# A nanobody against a helical face of a plant phosphatase

A methionine lay among the alanines of a helical surface, its flexible, nonpolar side chain within reach of both the framework and the loops of a nanobody. That surface belonged to our target, a serine/threonine-protein phosphatase from flowering plants (Mesangiospermae), possibly just one domain of it.

The target: MKKIFGAKKSKDAIQDATSQINKRGESVDEKIKAMDEELERYKEQIRKARPGPSQEAIKARALRLLKHRRLYEEQRNMLKDAKQAMSAMKAANKEMSSRG

The starting nanobody: QVQLQESGGGLVQAGGSLRLSCAASGSSISKYNMGWYRQAPGKQRELVAVIIFLFSGYADSVKGRFTISRDNAKNTVYLQMDSLRPEDTAVYYCNAQRFRSPDENYWGQGTQVTVSS

Predicted complex (target, then binder):
Amino acid sequence: MKKIFGAKKSKDAIQDATSQINKRGESVDEKIKAMDEELERYKEQIRKARPGPSQEAIKARALRLLKHRRLYEEQRNMLKDAKQAMSAMKAANKEMSSRG
Amino acid sequence: QVQLQESGGGLVQAGGSLRLSCAASGSSISKYNMGWYRQAPGKQRELVAVIIFLFSGYADSVKGRFTISRDNAKNTVYLQMDSLRPEDTAVYYCNAQRFRSPDENYWGQGTQVTVSS
Repeated sequence: MKKIFGAKKSKDAIQDATSQINKRGESVDEKIKAMDEELERYKEQIRKARPGPSQEAIKARALRLLKHRRLYEEQRNMLKDAKQAMSAMKAANKEMSSRG
Repeated sequence: QVQLQESGGGLVQAGGSLRLSCAASGSSISKYNMGWYRQAPGKQRELVAVIIFLFSGYADSVKGRFTISRDNAKNTVYLQMDSLRPEDTAVYYCNAQRFRSPDENYWGQGTQVTVSS
């Protein structure tokens, strides 16, 4: 990768939208990772607990977290679609420039 | 297939505002990346604003002054242009680009914006 005198290109509209899409994706991925770490802790607690009301309470908490995680997974799926749409827009815009 | 018709262009003094409209027919704008391009005489066509799903992006030259929006119920895209400058003088074109299909592009005929000093 070659930089010319450390200069940064100014953002065009697609790059601006790209930055927002990527930033949201990083935030959603971080949240899902944190939820997955918490779910692993619940799995260990459930494994160690004796059957009974205490174990069932832990299972209920884990289930609630799984339902919350699904909402973030839906956002992540939308962001995959947004990235594909962005790639199509970049390709279309590049084609116009090359016809020039 | 979608047909696009721009309106709202005109002559305005520097520092003024205009709102461009792009009315679509034949297909829902919800299926498309929507964009506004502009072309000044002797210059290449330039993408100034885009909506991709829920995300809006702007060229640095217009960011903070222009706002793209859409109303799916009216099947219309808008470009609010504030704090206009003489260098914003151009023909403005609405563009619809089909999701995941870079070959599927549709254009309006353009609307002239002229900003006098």

Nothing here was measured; structures and binding effects alike were computed. Numbering ran sequentially along each chain, without an antibody scheme. Each round mutated the parent sequence, meaning the best design so far, and was compared with it.

## The loops around target Ala85 and Asp16

For our first round, N33D+Y58S+F99M, the predicted binding verdict was strongly unfavorable. Binder Asn33 had hydrogen-bonded to the backbone of target Ala85, binder Phe99 had rested against that alanine, and binder Tyr58 had bonded through its backbone to target Asp16. The variant could not be placed reliably, leaving the cause unresolved.

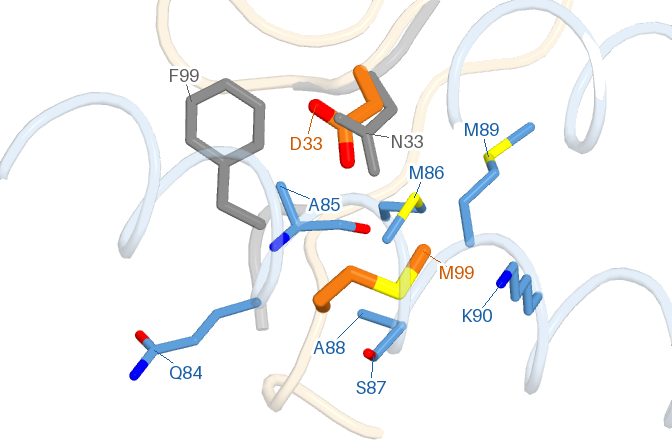
F99M and N33D are laid onto the parent pose near target Ala85 and Met89, with old side chains gray, new ones orange and target residues blue. Throughout, dashed lines are the polar contacts of just the one model drawn; the discussion ignores those that don't recur across predictions.

S56T+F99R seemed unfavorable to modelled binding. Binder Thr56 kept the backbone bond to target Gln20, and binder Arg99 still lay against target Ala85. Packing slipped elsewhere, including between binder Tyr37 and target Met89, our opening methionine, so the cost may have been indirect.

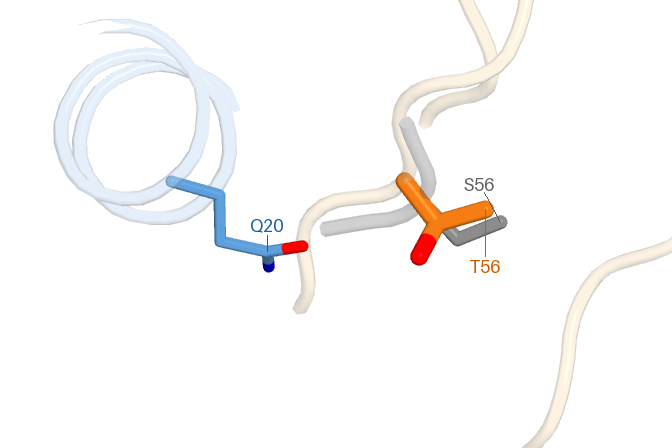
S56T is shown beside target Gln20.

N33H+A59Y was expected to weaken binding. Binder Tyr59 reached target Asp12, but the bulkier His33 lacked asparagine's hydrogen bond and its contact with target Met89. Binder Tyr37 also lost its bond to target Asn93. These losses perhaps outweighed the new packing.

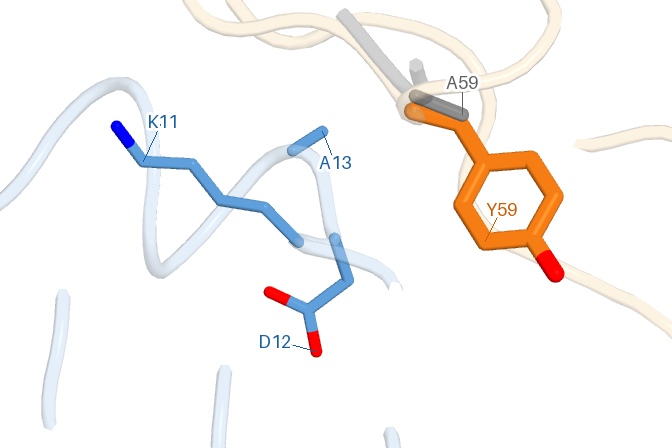
A59Y appears near target Lys11, Asp12 and Ala13.

Looking at F53Y+S56T+F99R, the computed verdict was unfavorable. On the binder, Tyr53 retained most of the ring's packing and Thr56 its backbone bond, but Arg99 found no stable partner. Binder Asn33 also let go of target Ala85 and Met89, suggesting a loosened central patch.

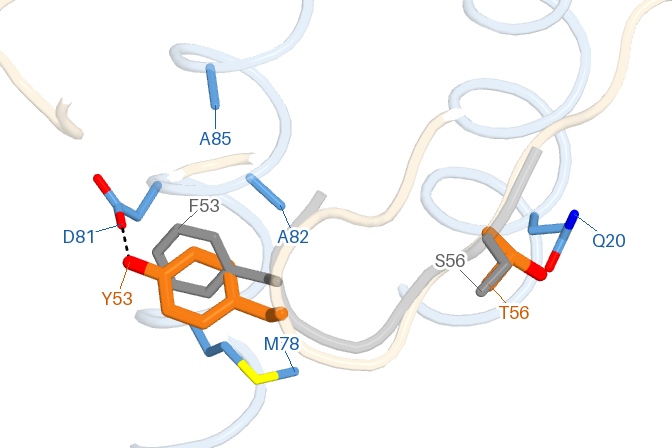
F53Y and S56T are shown with target Gln20, Met78 and Asp81.

In the parent sequence, G57W+Y58V+A59I seemed very unfavorable to predicted binding. No dependable pose emerged. Binder Gly57 had grazed the target helix around Ala17, where tryptophan plausibly had no room, though the accompanying mutations could also have mattered.

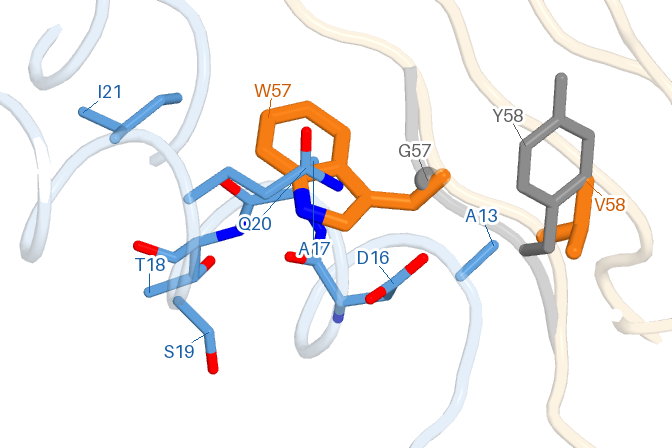
G57W and Y58V are overlaid on the parent pose near target Asp16 and Ala17.

## CDR2 and CDR3 around target Asp81

F53Y+R100N was expected to improve binding, and it became the parent sequence. Binder Tyr53 preserved the ring's contacts with target Met78, Asp81, Ala82 and Ala85, while binder Asn100 gave up arginine's salt bridge to that aspartate. Binder Ile52 gained target Ile14, Ala17 and Met89. Added nonpolar burial may have repaid the lost charge pair, but neither mutation was tested alone.

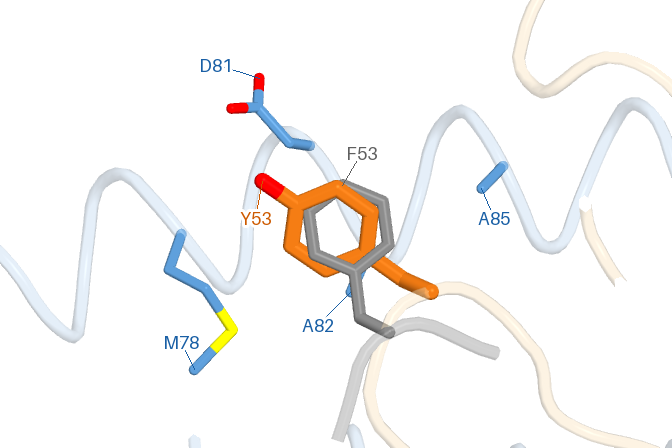
F53Y is drawn with target Met78, Asp81, Ala82 and Ala85.

For F99R+N105I, the predicted verdict was strongly unfavorable. Binder position 99 lost its hold on target Ala85, and binder Ile105 only brushed target Ala92. An aromatic contact had apparently been traded for very little.

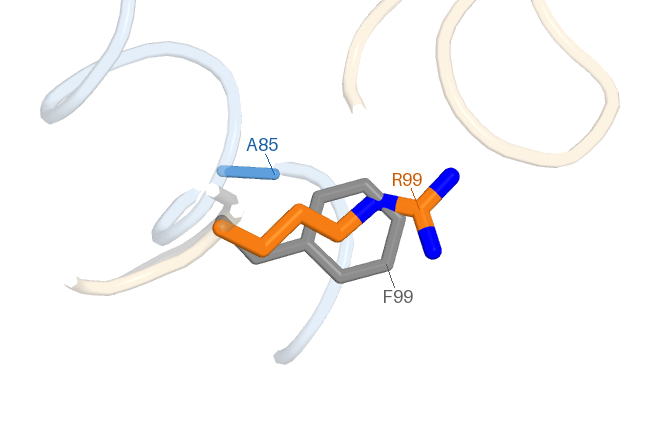
F99R appears beside target Ala85.

S56T+F99R, placed in this newer parent sequence, seemed very unfavorable to computed binding. Binder Thr56 kept its backbone bond, but Arg99 scarcely reached target Ala85, and binder Asn33 lost its hydrogen bond there. Again, arginine had no acidic partner, which may have contributed.

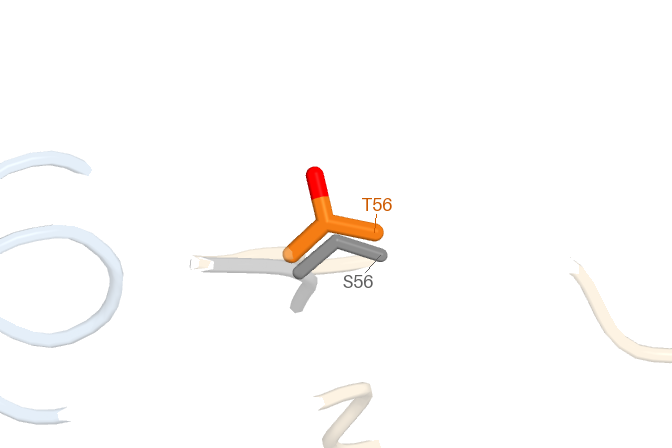
S56T is shown with no target residue close enough to draw.

Y53W+Y58P was expected to weaken binding greatly, and it yielded no trustworthy pose. Tryptophan might have crowded the patch around target Met78. Proline, which lacks an amide hydrogen and restricts the chain, might have disrupted the binder's backbone bond to target Asp16.

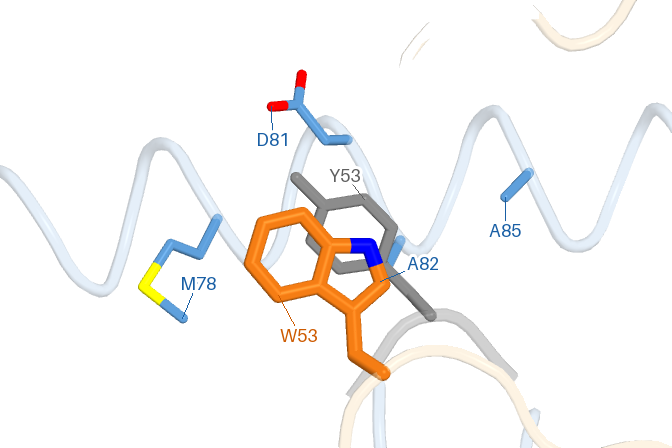
Y53W is drawn near target Met78, Asp81 and Ala82.

Looking at Y53D+L54K+G57S, the modelled verdict was strongly unfavorable, with the placement uncertain. Binder Tyr53 and Leu54 had both leaned on target Met78. Charged replacements probably suited that nonpolar side chain poorly, and aspartate risked repulsion from target Asp81.

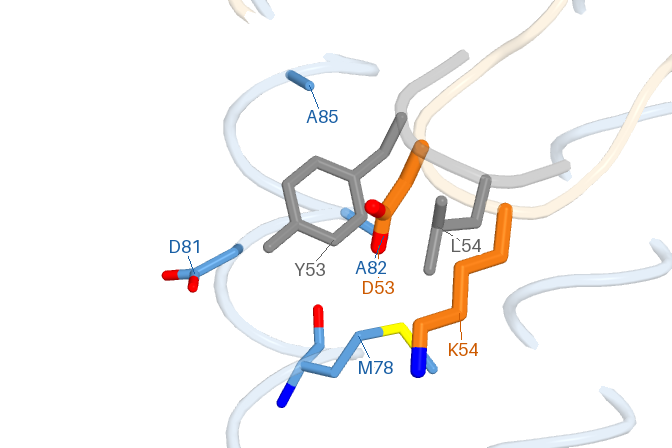
Y53D and L54K are laid onto the parent pose beside target Met78 and Asp81.

N33A+I52V+F99R seemed favorable to predicted binding, and all three mutations were carried forward. This time binder Arg99 formed a salt bridge with target Asp81 while touching Ala85. The binder's smaller Ala33 and Val52 made less contact themselves, but its Leu47 gained target Met89 and its Val50 gained target Met86. Perhaps trimming let the surfaces settle differently, although the credit belonged to the combination.

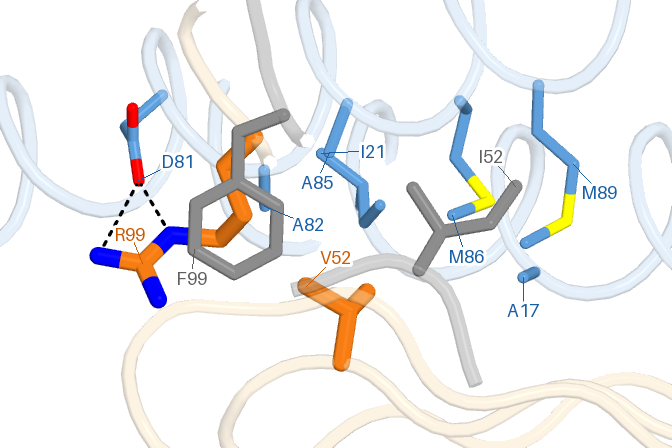
I52V and F99R appear with target Asp81, Ala82, Ala85 and Met86.

Y53H+N100T was expected to leave binding about as it was, so the parent sequence stayed. Binder His53 kept tyrosine's hydrogen bond to target Asp81 and its packing against Met78 and Ala82, suggesting that a smaller polar ring could serve. Binder position 100 had little contact to lose.

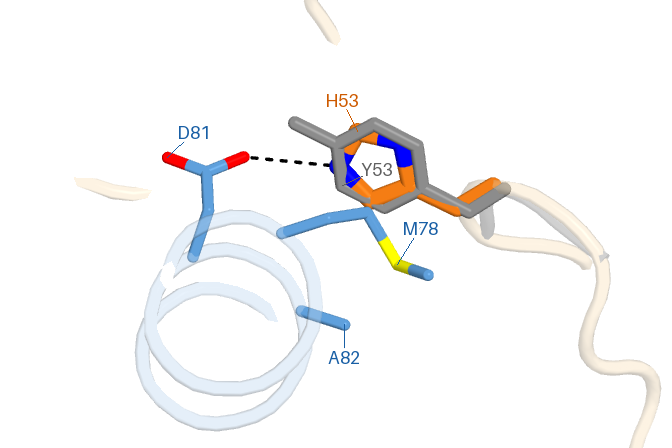
Y53H is shown with target Met78, Asp81 and Ala82.

## The flanks and the patch around target Met89

For A59V+N105I, the computed verdict was favorable, giving us a new parent sequence. Like their predecessors, binder Val59 only skimmed target Lys11 through Ala13, and binder Ile105 target Ala92, so direct contacts did not explain the gain. Elsewhere, binder Gln97 gained a hydrogen bond to the backbone of target Ala88, and binder Asn100 settled against that alanine, while binder Arg99 lost packing.

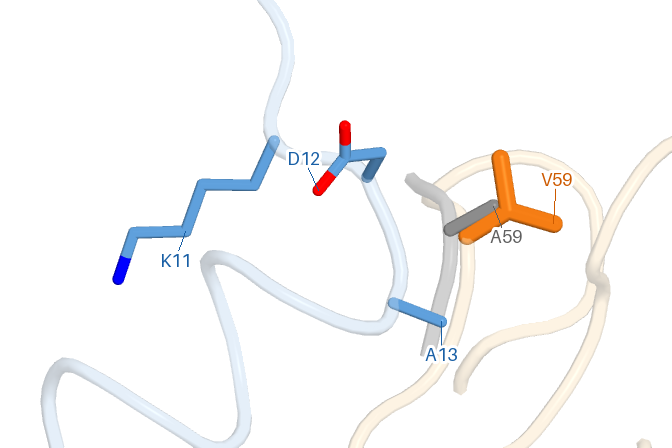
A59V is drawn near target Lys11, Asp12 and Ala13.

V50W+Y58K+Q97M seemed very unfavorable to modelled binding, and no reliable complex emerged. Binder Val50 had nestled against target Ala13, Met86 and Met89, probably tight quarters for tryptophan. Methionine at binder position 97 could not donate glutamine's hydrogen bond, and the binder's Tyr58 ring was gone too.

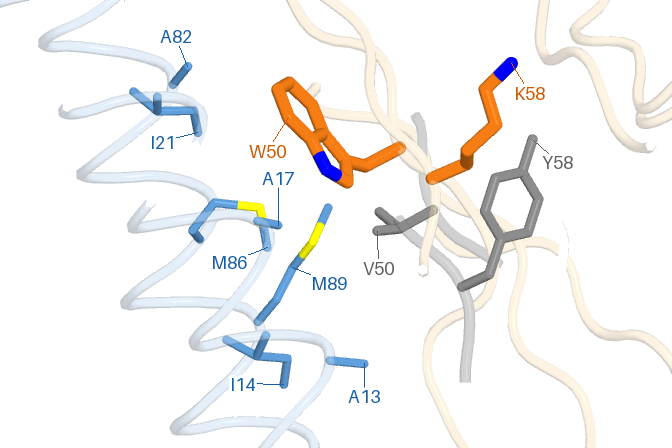
V50W and Y58K appear with target Ala13, Met86 and Met89.

Y53R+F55W+N100F was expected to weaken binding sharply. Binder Phe55 had fitted among target Gln20, Ile21, Arg24, Met78 and Leu79. A larger ring might have overfilled that space, but without a credible pose, this could not be separated from losing the binder's Tyr53 or enlarging its Asn100.

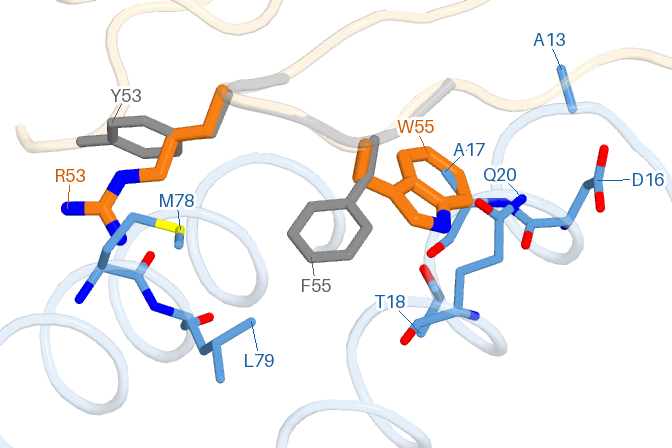
F55W and Y53R are overlaid on the parent pose near target Gln20, Met78 and Leu79.

Looking at V59R+Q97L, the predicted verdict was unfavorable. Binder Arg59 remained peripheral. Binder Leu97 still touched target Ala88 and Met89 but lacked the amide that had bonded to the target backbone, a plausible cost. Binder Arg99 regained its salt bridge without rescuing the variant.

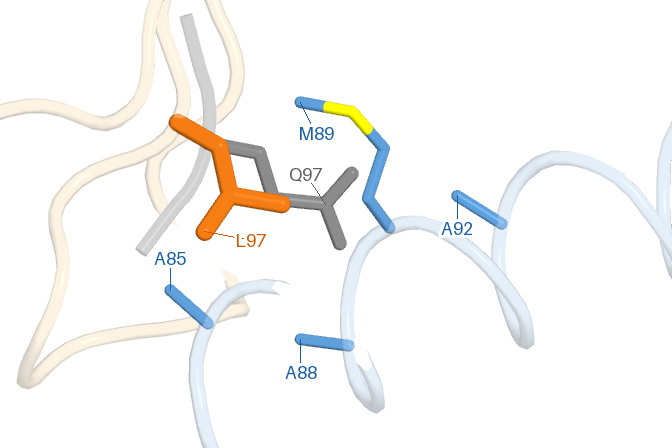
Q97L is shown beside target Ala88 and Met89.

G57Y+Y58I seemed very unfavorable to computed binding, and its position on the target was unresolved. Replacing the binder's glycine with a ring may have pushed the strand away, endangering the neighboring backbone bond to target Asp16.

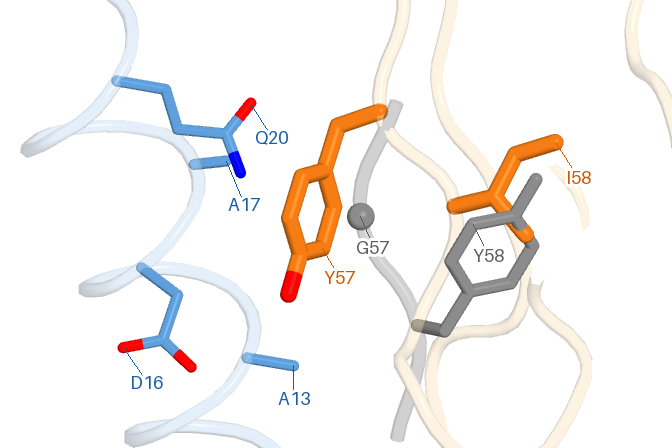
G57Y and Y58I are drawn with target Ala13, Asp16, Ala17 and Gln20.

## The whole interface

The best design carried N33A+I52V+F53Y+A59V+F99R+R100N+N105I. It was predicted to bind far better than the start, with a confidently modelled interface.

Its sequence: QVQLQESGGGLVQAGGSLRLSCAASGSSISKYAMGWYRQAPGKQRELVAVIVYLFSGYVDSVKGRFTISRDNAKNTVYLQMDSLRPEDTAVYYCNAQRRNSPDEIYWGQGTQVTVSS

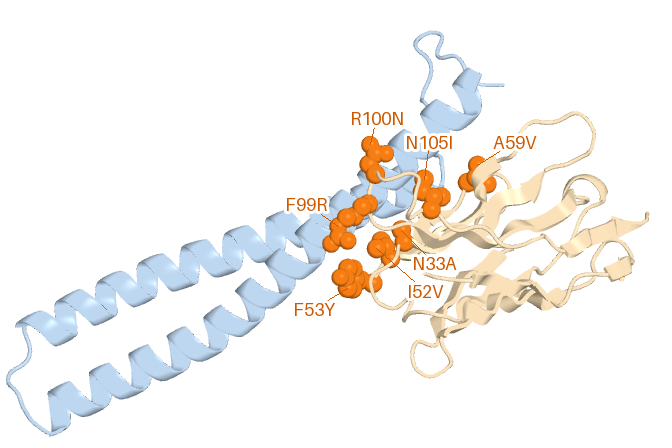
The final complex shows the target in pale blue and the binder in pale orange, with mutated side chains as orange spheres.

So what did this target want? The predictions favored modest aliphatic side chains, binder Leu47, Val50 and Val52, over target Met86 and Met89. Around target Met78 they favored rings: binder Phe55, and tyrosine or perhaps histidine at 53.

Polar anchors surrounded that core. Binder Gln97 and Tyr37 bonded to target Ala88 and Asn93, and the binder backbone at 56 and 58 to target Gln20 and Asp16. Binder Lys63 paired with target Asp16, and binder Arg98, rather than Arg99, ultimately paired with target Asp81.

The predictions disfavored combinations that put bulk at binder positions 50, 55 or 57, placed charge at 53, removed the amide at 97, or replaced Tyr58. Since those mutations always came in company, each warning remained an inference.